# Nanobody variants against a lipocalin-like domain

Target, a lipocalin-like domain-containing protein from Alphaproteobacteria: MASPVSGGWHRIETREEFVDAFADKPLVDEGIHFILTADGRISGSVDKQPFSGKWYWSDGYFCRTVCLDGEDLGQDCEIIERRGYQMRYTREKGSGDTSIVEIKLP

Starting nanobody (VHH): QVQLVESGGGLVQPGGSLRLSCAASGFTFSHYAMNWVRQPPGKGLEWVSGISARGNVKTYADSVEGRFTIIRDNDKKMVYLQMTSLKTEDTAVYYCARESKRRQFSPGRYLDVEGQGTQVTVSS

Folding the sequences together gives this model.
Amino acid sequence: MASPVSGGWHRIETREEFVDAFADKPLVDEGIHFILTADGRISGSVDKQPFSGKWYWSDGYFCRTVCLDGEDLGQDCEIIERRGYQMRYTREKGSGDTSIVEIKLP
Amino acid sequence: QVQLVESGGGLVQPGGSLRLSCAASGFTFSHYAMNWVRQPPGKGLEWVSGISARGNVKTYADSVEGRFTIIRDNDKKMVYLQMTSLKTEDTAVYYCARESKRRQFSPGRYLDVEGQGTQVTVSS
């Protein structure tokens, strides 16, 4: 059984590893600023609109439900990968779109 | 401020070719998926093609697949639409559009249409 080559990305497989890597740290890209709390909350902004929700870890996936400007955007479970200060998330358990944010350094 | 400037339109006969260009400024171009949309005379906007931020995923409306190619150059902050085998039904104002970051959290297309567009007229 062969594993795919990640191209320098490390897949995060457990809740504990995810929390150690990314929880309670600002995650940013242009137009994006959010925090994932260790206890499963999401808060921040996307395109200057309020962004909020909840997350949990399940079977190697980051699963979340979010609202943007009061609109429920639904649930998704995502593959999470780390490279240095960067977090890559791939929607729909790996079959969907991929996005990258990074930890905002002080 | 975000700016998208389309060019390269014109009058062309059926079966001809055109290359549309879109120059982007005011945002981190390489971080956004880009799209072409068009507005035929007397009709609403319809989506034509999209390209991922890295350029590795390209999508096309059924009506243009095989005839149109979307290309991006992240160093020059440009997106292009290479059109071949043009038909009269391709007559429209063409706009490039930046995909909203909202797309990262919900399926569907959330497009920012900012420019004046470029007219493509396919006529005998």

The site lay mostly on the target's strands, with a hydrophobic patch around V46, F51 and Y89 and acidic residues including D29, E30, D47 and D97. The binder approached through its CDR loops, chiefly CDR3. Numbering is sequential along each chain and follows no antibody scheme.

All structures and binding effects described here were computed, and none was measured. Each variant was built from and compared with the baseline, the best design up to that point.

## CDR3 and CDR1

The first variant combined K to T at position 58, S to N at 100 and K to P at 101. Binder K58 had no stable contact, and S100 hydrogen-bonded to target D47. K101 formed a salt bridge with target D29, lay against I32 and D47, and made a backbone hydrogen bond to D47. The variant's predicted engagement with the target faded sharply, and no reliable pose emerged. Proline lacks both lysine's charge and a backbone NH, a plausible cause that was not isolated.

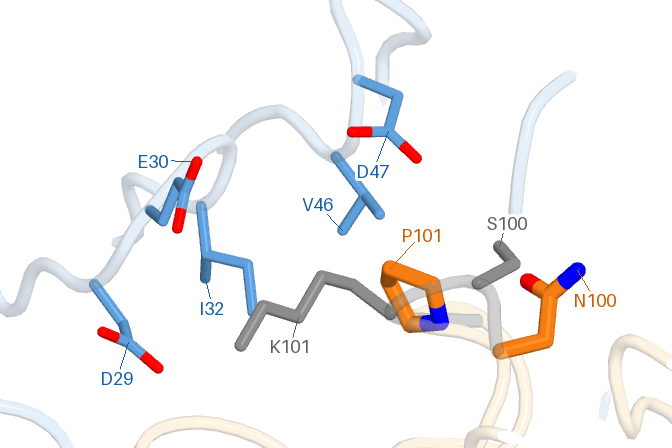
K to P at 101 and S to N at 100 near target D29, I32 and D47, with old side chains gray, new ones orange and target residues blue. These views use one predicted model apiece and draw its polar contacts as dashes; the discussion ignores those that don't recur across predictions.

Next came K to T at position 101, R to L at 102 and Q to L at 104. Binder K101 paired with target D29, R102 met target L68 and E71, and Q104 hydrogen-bonded to target Y89 while resting against S99. According to the model, the mutations likely diminished binding. The placement was uncertain, perhaps because several polar links disappeared together.

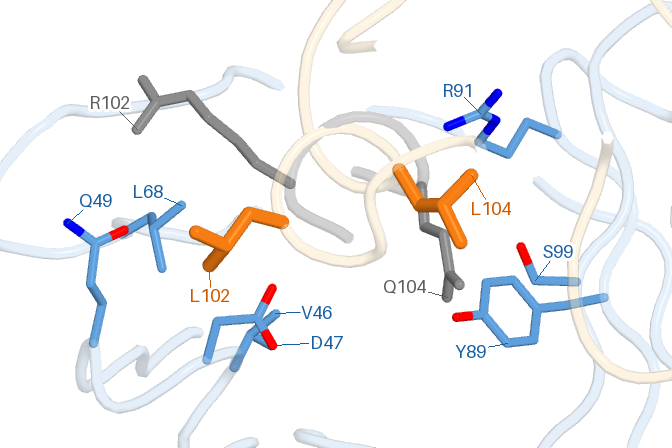
Q to L at 104 and R to L at 102 near target L68, Y89 and S99.

T to D at position 28 replaced a threonine that hydrogen-bonded to target E30, including through the backbone. With it, the binder was expected to bind less tightly. The new contacts were unresolved, but aspartate beside glutamate would probably be repelled.

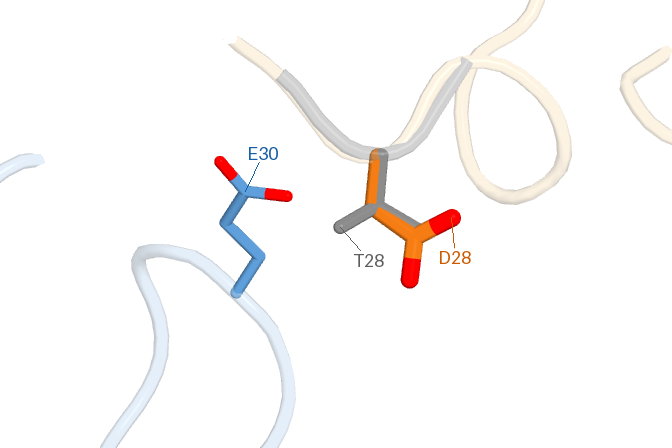
T to D at 28 beside target E30, overlaid on the baseline pose.

Another variant carried F to K at position 27, T to K at 28 and F to P at 105. Binder F27 grazed target E30, T28 hydrogen-bonded to it, and F105 covered target V46, F51 and Y89, with a backbone hydrogen bond to R64. Modelled engagement fell steeply, leaving no dependable pose. Losing the aromatic ring may have mattered, though the CDR1 changes could also have contributed.

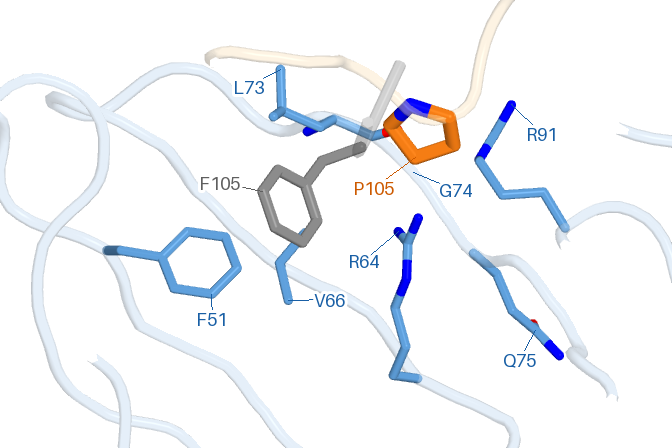
F to P at 105 near target F51, R64 and V66, overlaid on the baseline pose.

F to T at position 27, F to R at 105 and P to L at 107 followed. Binder F105 occupied the hydrophobic patch, whereas F27 and P107 only brushed target E30 and R91, respectively. The model indicated greatly diminished binding and could not place the binder with confidence. Arginine would plausibly suit a nonpolar surface near target R64 poorly, but it was not tested alone.

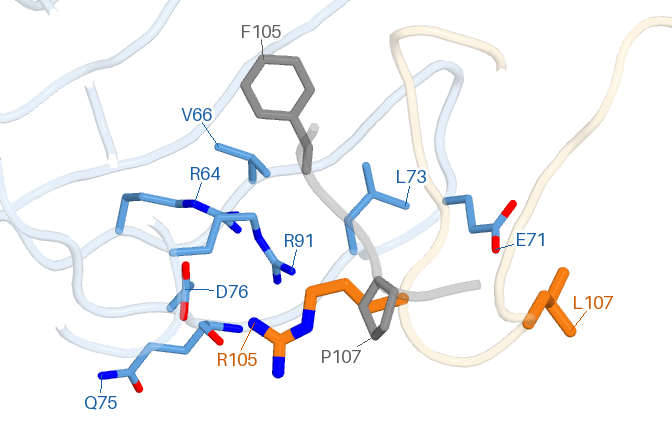
F to R at 105 and P to L at 107 near target R64, L73 and R91, overlaid on the baseline pose.

Q to A at position 104 shortened the side chain that reached target Y89 and S99. The binder was expected to hold less tightly, and its pose was unsettled. A methyl group presumably could not replace glutamine's reach or hydrogen bonding.

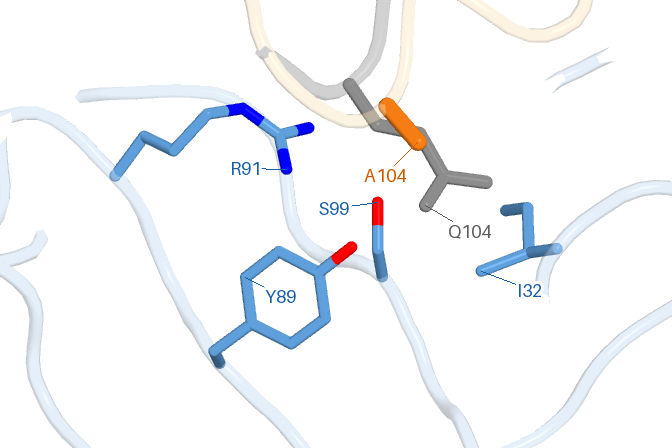
Q to A at 104 near target Y89, R91 and S99.

F to R at position 27 altered a residue in only glancing contact with target E30. Predicted engagement faded, with no trustworthy structure. So light a contact did not explain the result, although the ring may have supported the shape of CDR1.

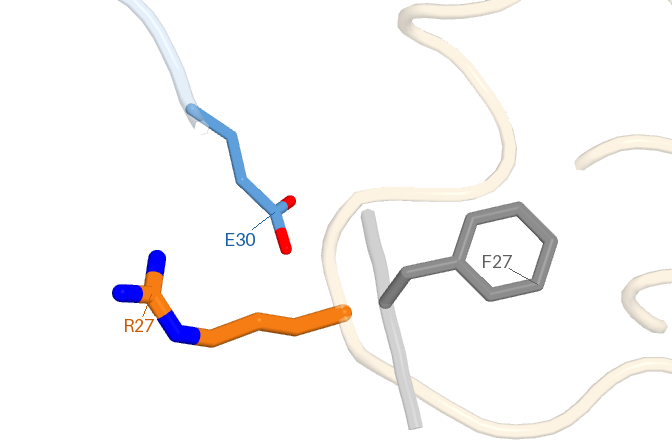
F to R at 27 near target E30, overlaid on the baseline pose.

The next variant joined T to D at position 28, R to L at 102 and Q to R at 104. The old residues had polar links to target E30, E71 and Y89, respectively. By the model's account, the set likely reduced binding, and its contacts could not be assigned. Binder D28 had already been unfavorable alone and could have accounted for this.

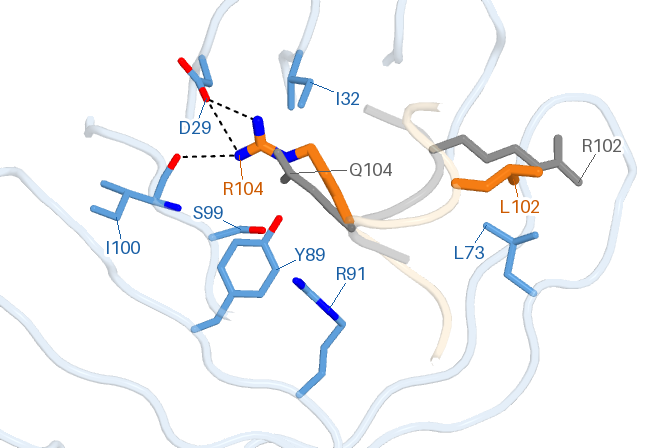
Q to R at 104 and R to L at 102 near target L73, Y89 and R91.

Q to R at position 104 was then made alone, replacing the amide bonded to target Y89. Looser binding was expected, again without a clear pose. Since alanine had also fared poorly, glutamine's size and neutral polarity seemed to suit this spot near target R91.

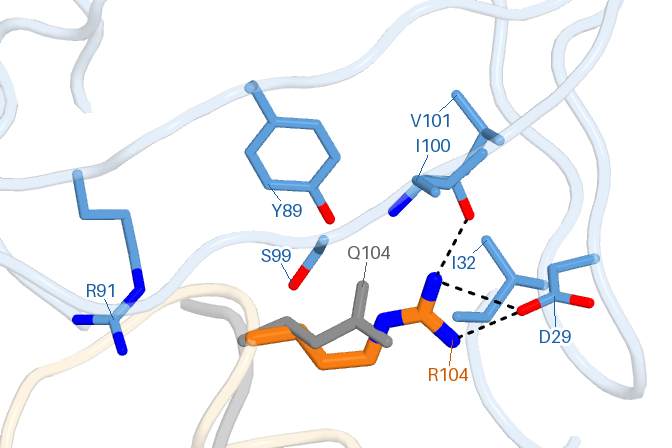
Q to R at 104 near target I32, Y89 and R91.

F to M at position 105 exchanged the ring on target V46, F51 and Y89 for a flexible chain. Computed engagement weakened, and the binder's position was uncertain. Hydrophobicity alone was apparently insufficient, and the starting design remained the baseline.

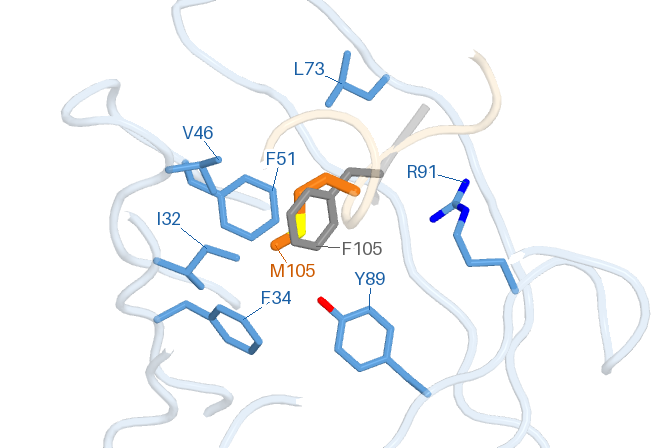
F to M at 105 near target V46, F51 and Y89.

## CDR2 and the CDR3 tip

R to F at position 54 replaced a positive charge lying close to target R88. With this mutation, the binder was expected to bind more tightly. F54 settled against target T98, S99 and I100, although binder S100 lost its hydrogen bond to target D47. Trading repulsion for packing probably explained the gain, and this variant became the baseline.

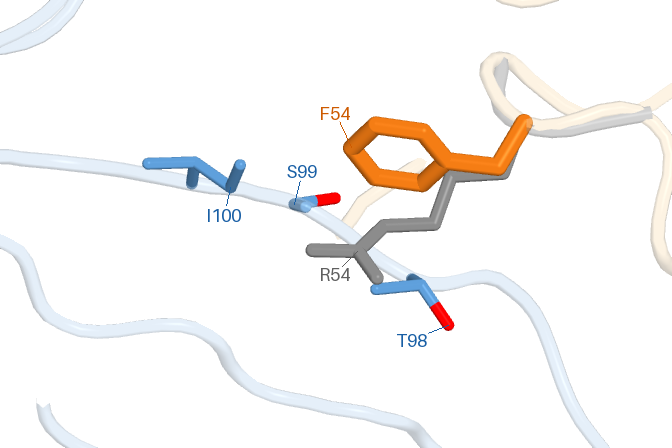
R to F at 54 beside target T98, S99 and I100, with the old binder overlaid on the new pose.

F to L at position 105 put a branched side chain in place of the ring on target V46, F51 and Y89. Predicted engagement declined. L105 kept target V46 and F51 but exchanged Y89 for L73, while binder Q104 gained a hydrogen bond to target S99. Aromatic contact with Y89 may have been worth more than these additions.

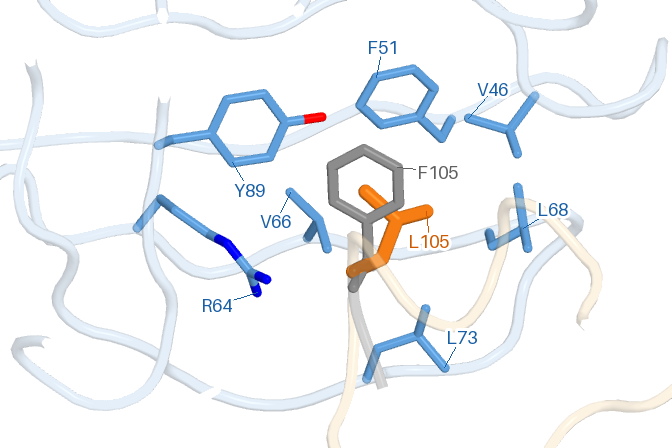
F to L at 105 among target V46, F51, L73 and Y89.

R to H at position 102 changed a residue that lay against target L68 and L73 and formed a salt bridge with E71. The model suggested that this severely diminished binding, and it gave no reliable pose. Histidine's rigid ring may have fitted badly, but the contacts did not establish a cause.

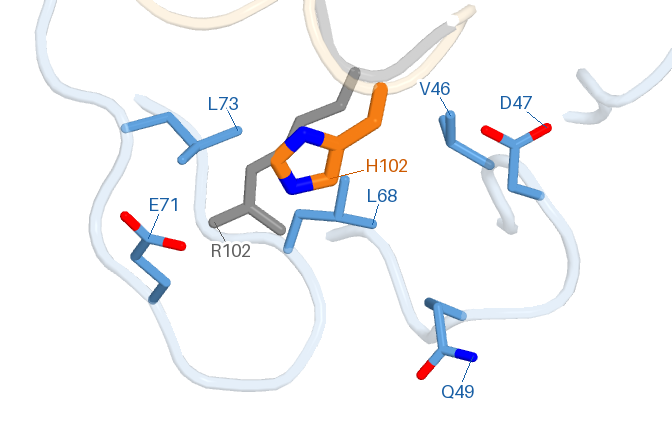
R to H at 102 near target L68, E71 and L73.

N to T at position 56, R to K at 102 and F to I at 105 came together. Binder N56 hydrogen-bonded to the backbone of target G96, R102 paired with target E71, and F105 sat on the hydrophobic patch. The variant was expected to bind less tightly. T56 had no lasting contact, and K102 moved to target V46 and Q49. I105 spread across more aliphatic residues but missed target Y89, and binder K101 let go of target D47. Any of these losses may have outweighed the new contacts.

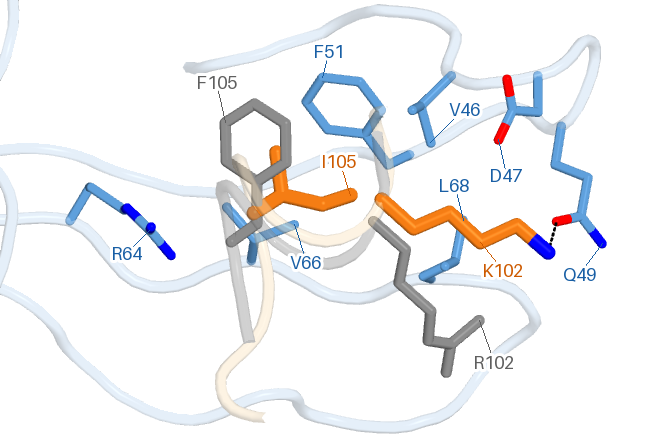
F to I at 105 and R to K at 102 near target V46, Q49, F51 and V66.

S to G at position 52 removed a side chain resting against target D97. The variant's predicted engagement intensified greatly. G52 scarcely reached D97, but binder H31 now met target I100, and binder Y32 hydrogen-bonded to target E30. Extra room or backbone freedom may have let neighboring CDR1 seat better. G52 joined F54 in the baseline.

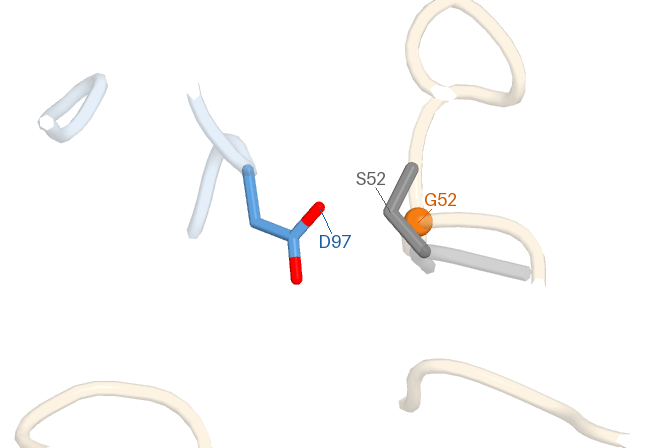
S to G at 52 beside target D97.

## The CDR3 arginines and loop flanks

K to T at position 58, R to A at 102 and R to S at 103 were combined. Binder K58 had no stable partner, R102 contacted target L68 and E71, and R103 formed a salt bridge with target D97 while lying near the like-charged R91. From what the model said, the set likely enhanced binding. T58 remained unengaged, while A102 and S103 made backbone hydrogen bonds to target D47 and R91, respectively. Smaller residues may have eased repulsion and let the backbone approach, although no mutation could be credited individually. All three were carried forward.

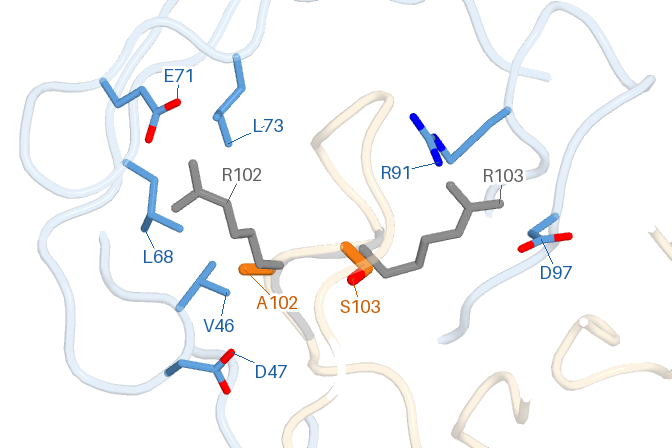
R to A at 102 and R to S at 103 near target D47, E71, R91 and D97.

L to F at position 111 enlarged a residue with no persistent target contact. The binder was expected to bind about as tightly. F111 found no steady partner either, which probably explained the result, and L111 was retained.

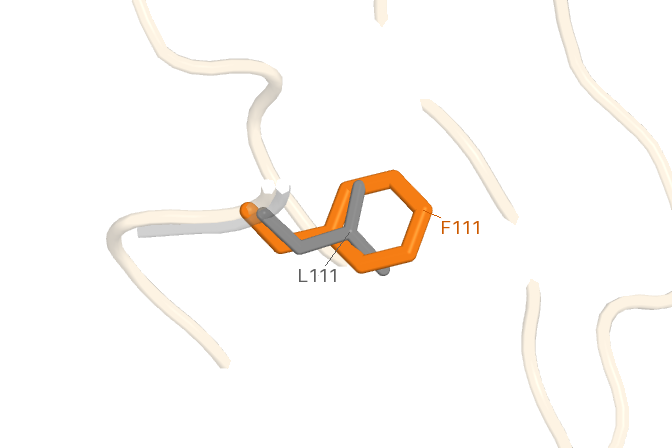
L to F at 111, with no target residue close enough to draw.

## The whole interface

The top-ranked design carried G52, F54, T58, A102 and S103. It had a confidently modelled interface and was predicted to bind far better than the start.

Final sequence: QVQLVESGGGLVQPGGSLRLSCAASGFTFSHYAMNWVRQPPGKGLEWVSGIGAFGNVTTYADSVEGRFTIIRDNDKKMVYLQMTSLKTEDTAVYYCARESKASQFSPGRYLDVEGQGTQVTVSS

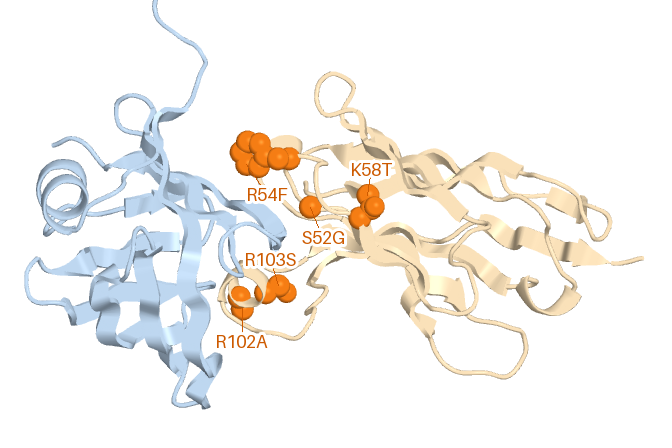
The final complex, with the target pale blue, the binder pale orange and side chains that differ from the start as orange spheres.

The predictions favored an aromatic ring at binder position 105, against target V46, F51 and Y89, and glutamine at 104 to hydrogen-bond with Y89. The best design also kept K101 paired with target D29, and T28, H31 and Y32 hydrogen-bonded to the target's acidic D29 and E30. In CDR2, the model preferred phenylalanine at 54, against target R88, T98 and I100, and glycine at 52. Small residues making backbone hydrogen bonds at 102 and 103 were favored as part of a set, even at the cost of salt bridges.

The predictions disfavored charges facing like charges, as with binder D28 or R54, along with histidine at 102 and every tested replacement of Q104 or F105. They also argued against arginine in place of F27, despite that ring's minimal contact with the target.